# Fitting a minibinder to a RelE/ParE family toxin

Target, a type II toxin-antitoxin system RelE/ParE family toxin from Cyclobacteriaceae: MIKSYTVIFNPQVYDDIKDSLAHYRKETKSEILGQRFLKAVRTNIKKLNKNPLNYQIRYRDIRFLEIVPFPHLAHFRVDEENKIVRVEAIIHPVQDPNKWHSKTSL

Starting binder, 70 residues: MELSEAERLFRELKRLLEEAFRRNGSWFSSPEEFEYNAREFLRYIYRRLKRGDRREVEAAMRAFRALHLA

The predicted pose of the binder on its target:
């Protein structure tokens, strides 16, 4: 029987999500797009419970998961020994790349 | 800034997560996934409260609730 991976979040991710929600609220004066973003995060992150190694390594040990249909990427790493996926950040890809390195070095 | 305040906030969050889990509103794939995330979040809260980052803790708790309990 194949065991699924446990997905855990670096708590920094909750700041990322807060920022995205604030951005969409400010842009649209509504909670609707932010709620759609949250659903997209939930739906796409659940994919990492199975076969997270199928995602290509992008730098160091970080892999990217697209938060479809939003442009955001979930940066994650896999601890295969413990069957853990650690989501380190959820970032809009046009943001400062130095922000990626800072957020994922932990 | 106090550890007891962080523990109080975590217990309230844990109670809310348990209620959501019972109602089938939680998207966590298993109780193990919930426990890992709650423990990691608790560590984050403790570090932030020790530094006096109360506003950041409250914002993080709102985001945690919005993502996992909405």
């Amino acid at each position: 029987m194949i065991k699924s991976y446990t997905v855990i979040f670096n708590p920094q991710v909750y700041d990322d999500i807060k920022d995205s929600l604030a951005h969409y609220r400010k842009e649209t004066k509504s909670e609707i797009l932010g709620q759609r973003f949250l659903k997209a995060v939930r739906t796409n992150i659940k994919k990492l419970n199975k076969n997270p190694l199928n995602y290509q390594i992008r730098y160091r040990d970080i892999r990217f998961l697209e938060i479809v249909p939003f442009p955001h990427l979930a940066h994650f790493r896999v601890d295969e020994e413990n069957k853990i996926v650690r989501v380190e950040a959820i970032i809009h890809p046009v943001q400062d790349p130095n922000k990626w390195h800072s957020k994922t070095s932990l | 800034m106090e550890l007891s305040e962080a523990e109080r906030l975590f217990r309230e969050l844990k109670r809310l997560l348990e209620e959501a889990f019972r109602r089938n509103g939680s998207w966590f794939s298993s109780p193990e996934e919930f426990e890992y995330n709650a423990r990691e979040f608790l560590r984050y809260i403790y570090r932030r409260l020790k530094r006096g980052d109360r506003r950041e803790v409250e914002a993080a708790m709102r985001a945690f609730r919005a993502l996992h309990l909405a």

The site combines a target strand, T6 to F9, with helical stretches spanning P11 to L21 and Q35 to K46. It offers exposed backbone, hydrophobic side chains such as F9, Y14 and V41, and charges such as D15, K18 and R42. The binder meets it with a loop and helices 2 and 3.

All structures here are computer models, and their effects on binding are predicted from those models, not measured. Each design makes one or more swaps in the parent, the best binder so far.

## 1. Positions 32, 44 and 67

Q: What does E32->S/Y44->I/L67->I do across helices 2 and 3?

A: It scores below the parent, and the binder cannot be placed reliably. Binder Y44 had hydrogen-bonded to target D15, which isoleucine cannot do, while L67 lay among target F9, Y14, I17, L38 and V41. E32 had no lasting contact. No single swap can be blamed.

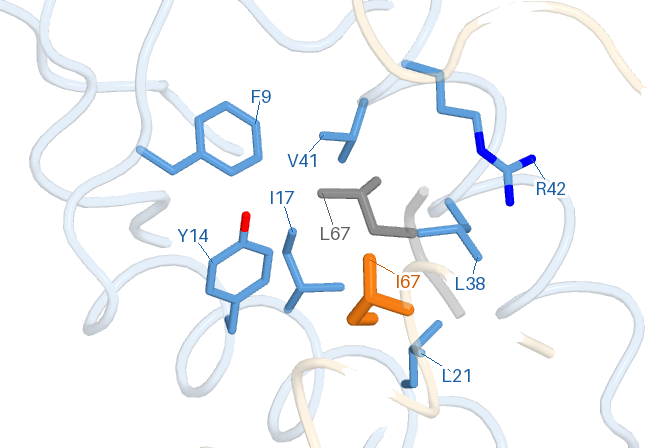
L67->I beside target F9, Y14 and V41, with the old side chain gray, the new one orange and target residues blue. Throughout, dashed lines are the polar contacts of just the one model drawn; a bond that most other predictions lack is treated as absent in the text.

## 2. Position 37

Q: How does N37->A in helix 2 fare?

A: Predicted affinity is far lower, and the binding geometry becomes uncertain. Binder N37 hydrogen-bonds to the backbone of target V7 and F9 and rests against I8. Alanine has no side-chain amide, so it probably leaves that strand edge unpaired.

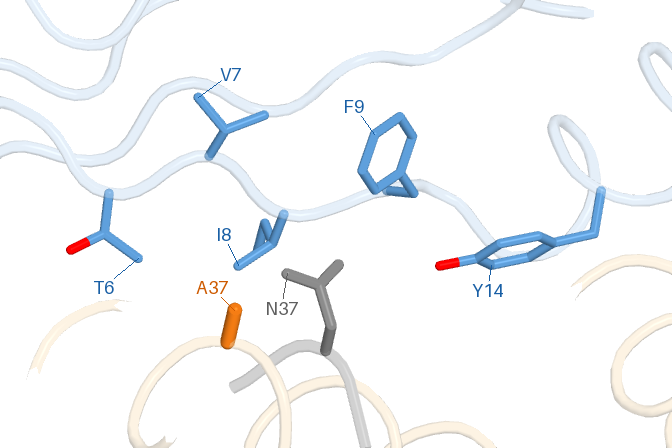
N37->A near target V7, I8 and F9.

## 3. Position 25

Q: What comes of G25->K in the binder's loop?

A: Computed binding goes up sharply, and this design becomes the parent. Neither glycine nor lysine keeps a steady hold on the target, but nearby binder W27 gains a hydrogen bond to the backbone of target R42. Replacing a flexible glycine may help settle the loop.

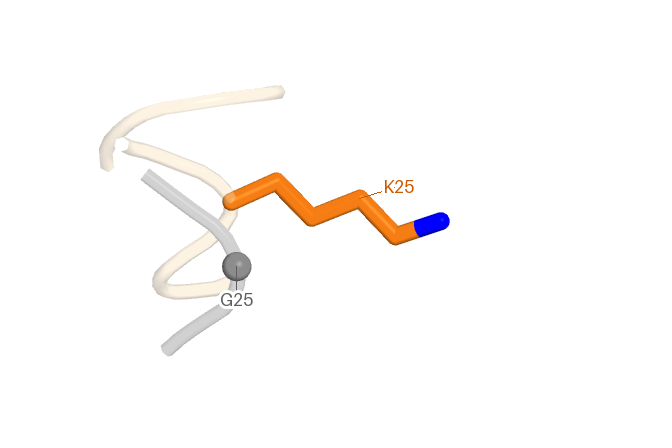
G25->K, with the old binder overlaid on the new pose and no target residue near enough to draw.

## 4. Position 44

Q: How does the complex respond to Y44->R in helix 2?

A: The swap is predicted to destabilize it greatly, leaving no dependable pose. Binder Y44 covers target P11 while hydrogen-bonding to D15. Arginine could in principle pair with that aspartate, but a flexible chain seems a poor substitute for the ring.

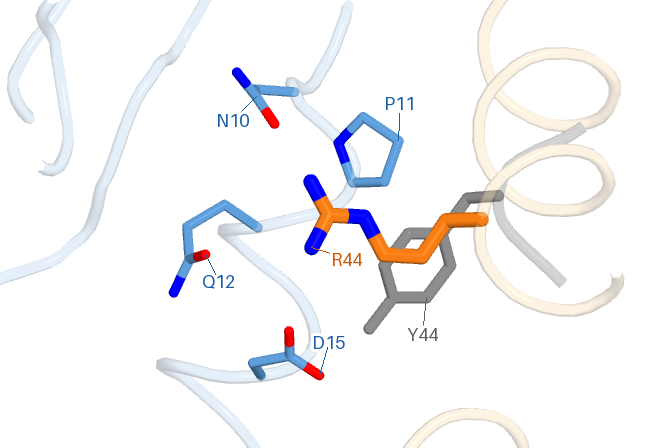
Y44->R near target P11, Q12 and D15.

## 5. Positions 44, 63 and 64

Q: Where does Y44->H/A63->V/F64->L land?

A: Far below the parent in score. Binder H44 still meets target P11 but misses D15. In helix 3, V63 touches target K18 where alanine touched Y14, and L64 only grazes Y14. Binder W27 also loses contacts with target R42, I45 and K46, so the losses are widespread.

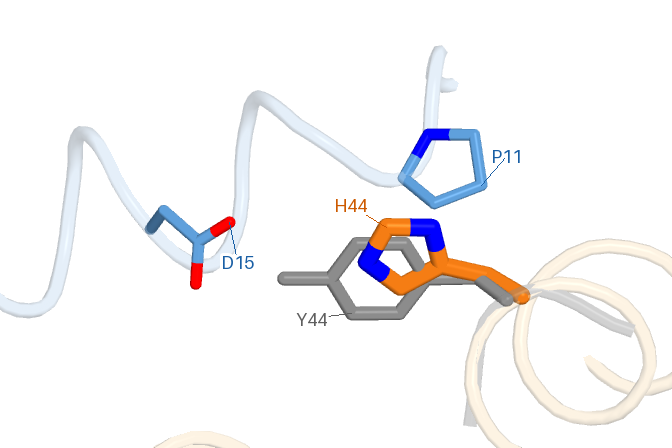
Y44->H beside target P11 and D15.

## 6. Positions 36, 44 and 68

Q: What happens with Y36->W/Y44->M/H68->F?

A: Computed binding drops steeply. Binder W36 keeps target T6 and I8, but M44 loses the hydrogen bond to D15, and F68 loses both the one to Y14 and contact with F9. The loop trades several W27 contacts for a backbone bond from S26 to target K46. Losing polar groups from both helices may contribute.

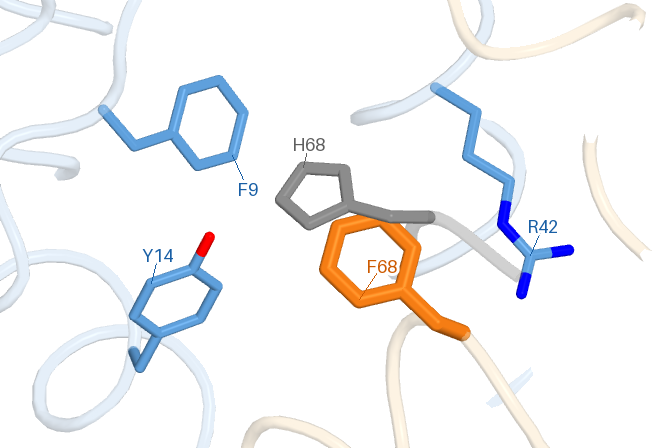
H68->F near target F9, Y14 and R42.

## 7. Positions 33, 37 and 59

Q: What is the effect of E33->D/N37->H/A59->P?

A: Predicted affinity is much lower, with no trustworthy placement. Binder E33 had hydrogen-bonded to target N49 and the V7 backbone, and N37 to the same strand. Both swaps alter the reach of those polar groups, while proline could distort helix 3. The effects cannot be separated.

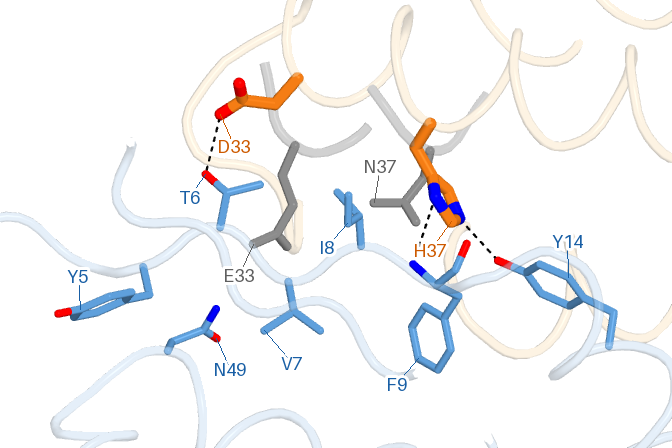
N37->H and E33->D near target V7, F9 and N49.

## 8. Position 33

Q: How does E33->N in helix 2 compare?

A: It scores far below the parent. The shorter, neutral asparagine touches target T6 but loses V7 and N49. Binder F41 gains target P11, yet W27 loses its hydrogen bonds and E40 its salt bridge to target R86, suggesting that the whole binder shifts.

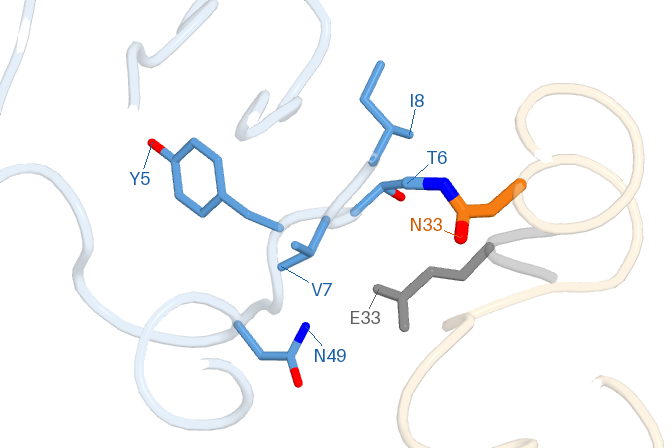
E33->N beside target T6, V7 and N49.

## 9. Positions 33, 59 and 66

Q: And E33->N/A59->S/A66->E?

A: Computed binding goes down heavily. Binder S59 meets target K18, E66 meets L38, and E56 gains a salt bridge to K18. However, N33 has no steady partner, and the bridge from binder E40 to target R86 disappears again. The new contacts do not make up for the losses.

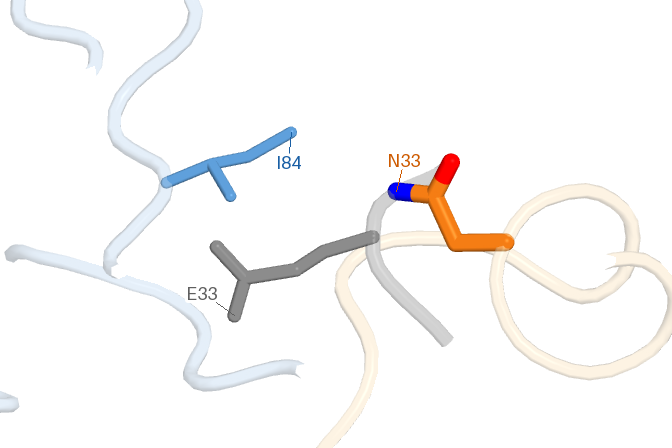
E33->N near target I84, with the old binder overlaid on the new pose.

## 10. Position 67

Q: What follows from L67->E in helix 3?

A: Predicted affinity falls a long way, and the pose is unresolved. Binder L67 nestles among target F9, Y14, I17 and V41. Burying a carboxylate in this hydrophobic pocket would strip it of water, a likely reason for the drop.

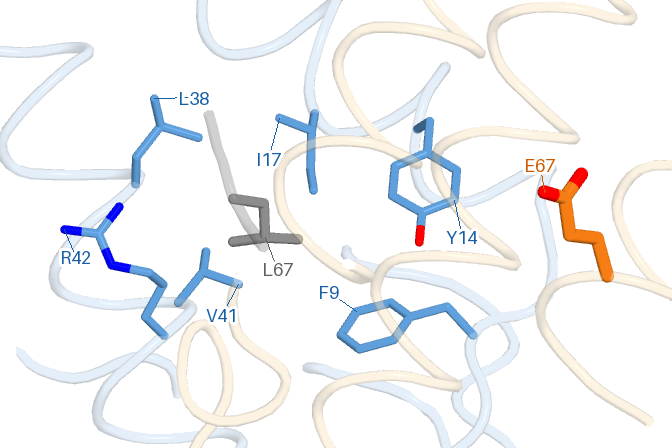
L67->E overlaid on the parent's pose, near target F9, Y14, I17 and V41.

## 11. Positions 28, 64 and 67

Q: How does F28->D/F64->I/L67->I perform?

A: It scores well below the parent and finds no reliable fit. Binder F64 had leaned on target Y14, and L67 had sat in the pocket beside it. Isoleucine branches near the backbone and may suit these helical sites poorly. F28 had no stable target contact, but its swap could matter too.

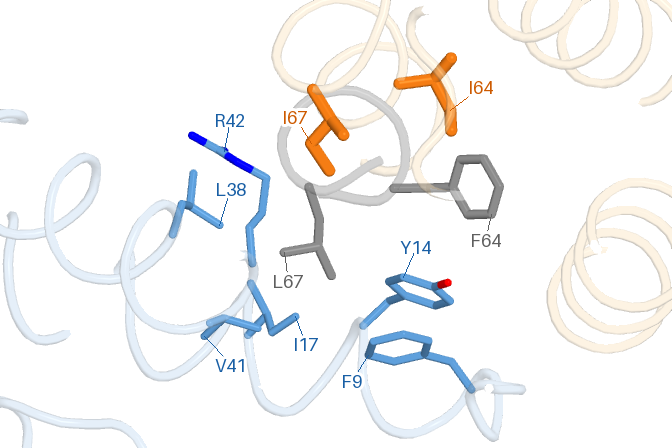
L67->I and F64->I overlaid on the parent's pose, near target F9, Y14 and I17.

## 12. Position 33

Q: What does E33->H do?

A: It is predicted to destabilize the complex severely, and the binder's position is unclear. Histidine can form hydrogen bonds, but its rigid ring probably cannot reproduce glutamate's links to target N49 and the V7 backbone in this parent.

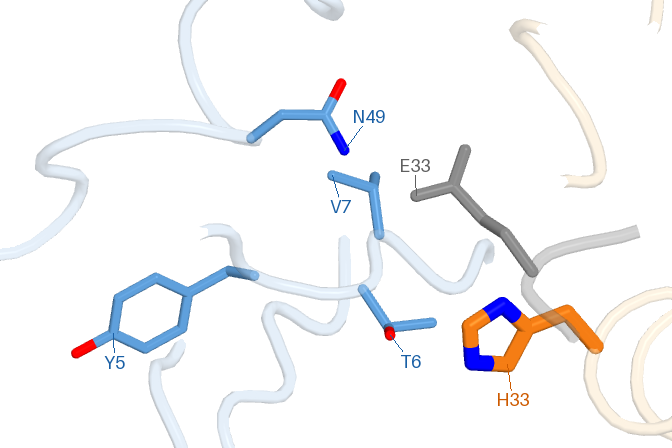
E33->H overlaid on the parent's pose, near target T6, V7 and N49.

## 13. Position 44

Q: How does Y44->K turn out?

A: Computed binding goes far down, with no settled arrangement. Like arginine, lysine offers target D15 a positive charge but gives P11 no aromatic face. Together with the histidine and methionine designs, this suggests the site prefers tyrosine's pairing of ring and hydroxyl.

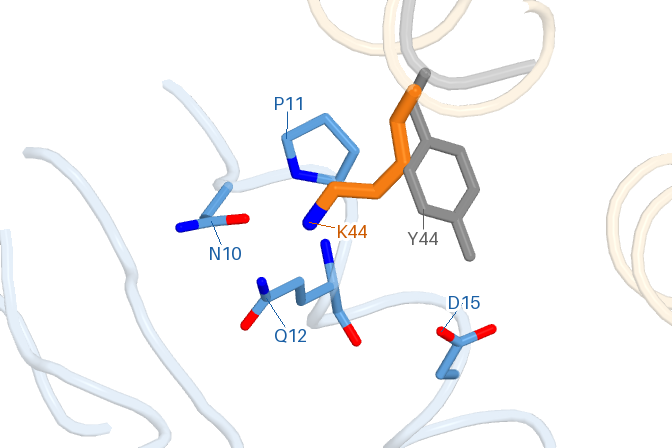
Y44->K overlaid on the parent's pose, near target P11 and D15.

## 14. Position 37

Q: What about N37->M?

A: Predicted affinity is much lower, and the modelled pose is doubtful. Methionine supplies bulk that alanine lacks, but it cannot replace the amide's hydrogen bonds to the backbone of target V7 and F9. Filling the space appears insufficient.

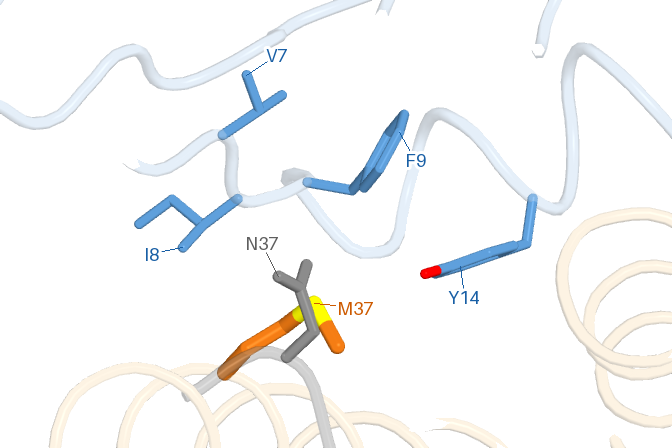
N37->M beside target V7, I8 and F9.

## 15. Positions 29, 37 and 42

Q: What results from S29->K/N37->G/L42->A?

A: The design scores far below the parent and cannot be positioned with confidence. Binder S29 only brushed target K46 and N49, and binder L42 made no regular contact. Losing the N37 amide is a plausible cause, given the single swaps there, though the others may add to it.

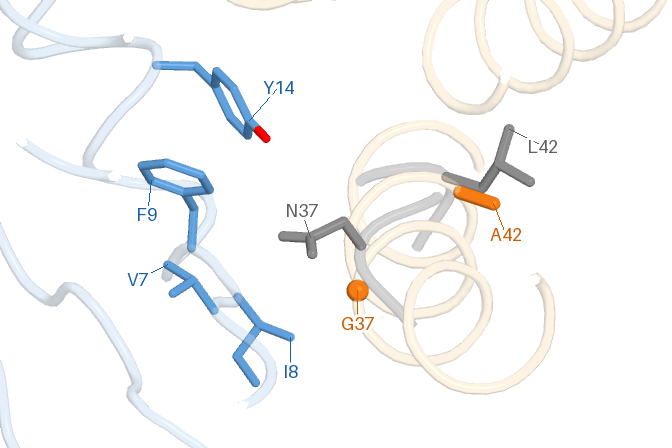
N37->G and L42->A, with target V7, I8 and F9.

## 16. Positions 29, 36 and 48

Q: How does S29->R/Y36->M/R48->N compare?

A: Computed binding goes down. Binder R29 hydrogen-bonds to target S4 and N49, and M36 adds I84 to its contacts with T6 and I8. Against that, N48 gives up the salt bridge to target D15, W27 its bond to R42, and E33 its packing against V7. These losses may outweigh the gains.

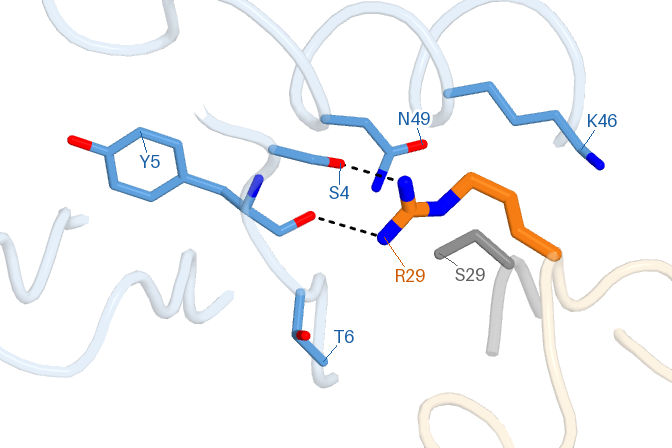
S29->R near target S4, K46 and N49.

## 17. Positions 27, 60 and 67

Q: What does W27->F/A60->L/L67->F do in the loop and helix 3?

A: It is predicted to stabilize the complex greatly and becomes the parent. Binder F27 retains tryptophan's packing against target F9, R42, I45 and K46. Its side-chain bond to R42 is gone, but the backbones of binder K25 and F67 now bond to that residue. L60 reaches target D15 and K18, and F67 adds L38 and R42 to leucine's pocket contacts.

Fuller packing probably helps, though no swap is tested alone. The gain comes even as binder E33 loses target V7 and N49, and E56 sits close to the like-charged D15.

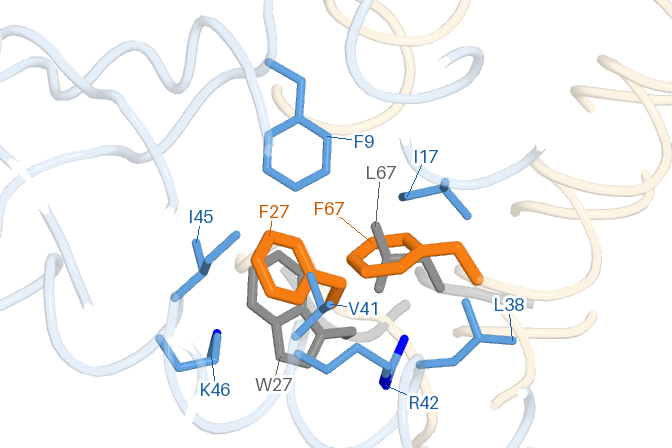
L67->F and W27->F among target F9, L38, V41, R42 and I45.

## 18. Position 29

Q: What is the effect of S29->K in the loop?

A: Predicted affinity is essentially unchanged, so the parent stays. Neither side chain engages the target consistently, which may explain the tolerance. Elsewhere, binder H68 gains contact with target F9 while F67 loses Y14.

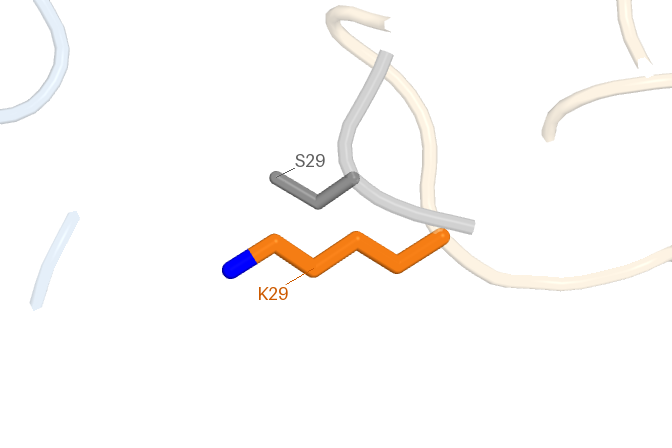
S29->K, with no target residue close enough to draw.

## 19. Position 59

Q: How does A59->G in helix 3 fare?

A: It scores below the parent. Alanine's methyl group rests against target K18, which glycine hardly reaches. Binder K25 also loses its bond to target R42, and F67 its contact with Y14, perhaps because glycine loosens the helix and shifts the fit.

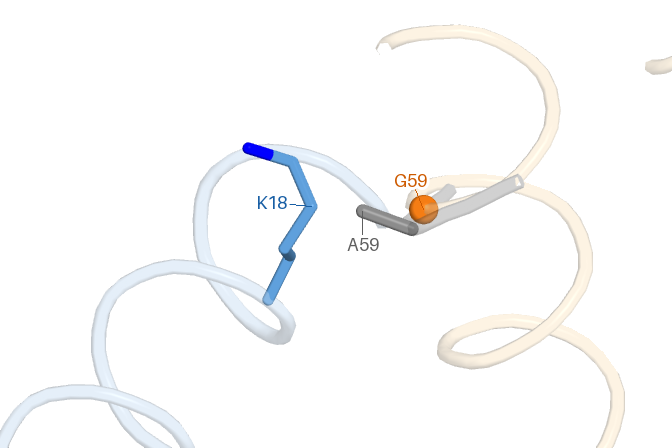
A59->G beside target K18.

## What this target wants

The best binder is design 17, carrying G25->K/W27->F/A60->L/L67->F. It scores far above the start, and its interface is modelled with confidence.

Final sequence: MELSEAERLFRELKRLLEEAFRRNKSFFSSPEEFEYNAREFLRYIYRRLKRGDRREVEALMRAFRAFHLA

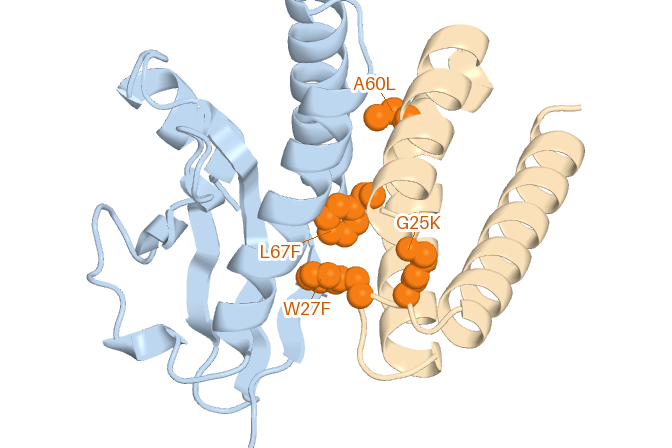
The final complex, target pale blue and binder pale orange, with side chains that differ from the start as orange spheres.

The predictions favor large hydrophobic side chains around target F9: binder F67 in the pocket formed with Y14, I17, L38 and V41, and F27 against R42, I45 and K46. Binder F41, F64 and H68 surround target Y14, while A59 and L60 meet K18. The support for F27, L60 and F67 is joint.

They also favor precise polar partners: binder N37 for the strand backbone, Y44 for P11 and D15, and, less certainly, R48 for D15. Lysine is preferred to glycine at binder position 25, apparently through the loop backbone. E33 outscores every replacement tried, although its hydrogen bonds are absent from the final model. Position 29 tolerates serine or lysine.

The predictions argue against a negative charge at binder position 67, losing the amide at 37, trading Y44 for a positive chain, and glycine at 59.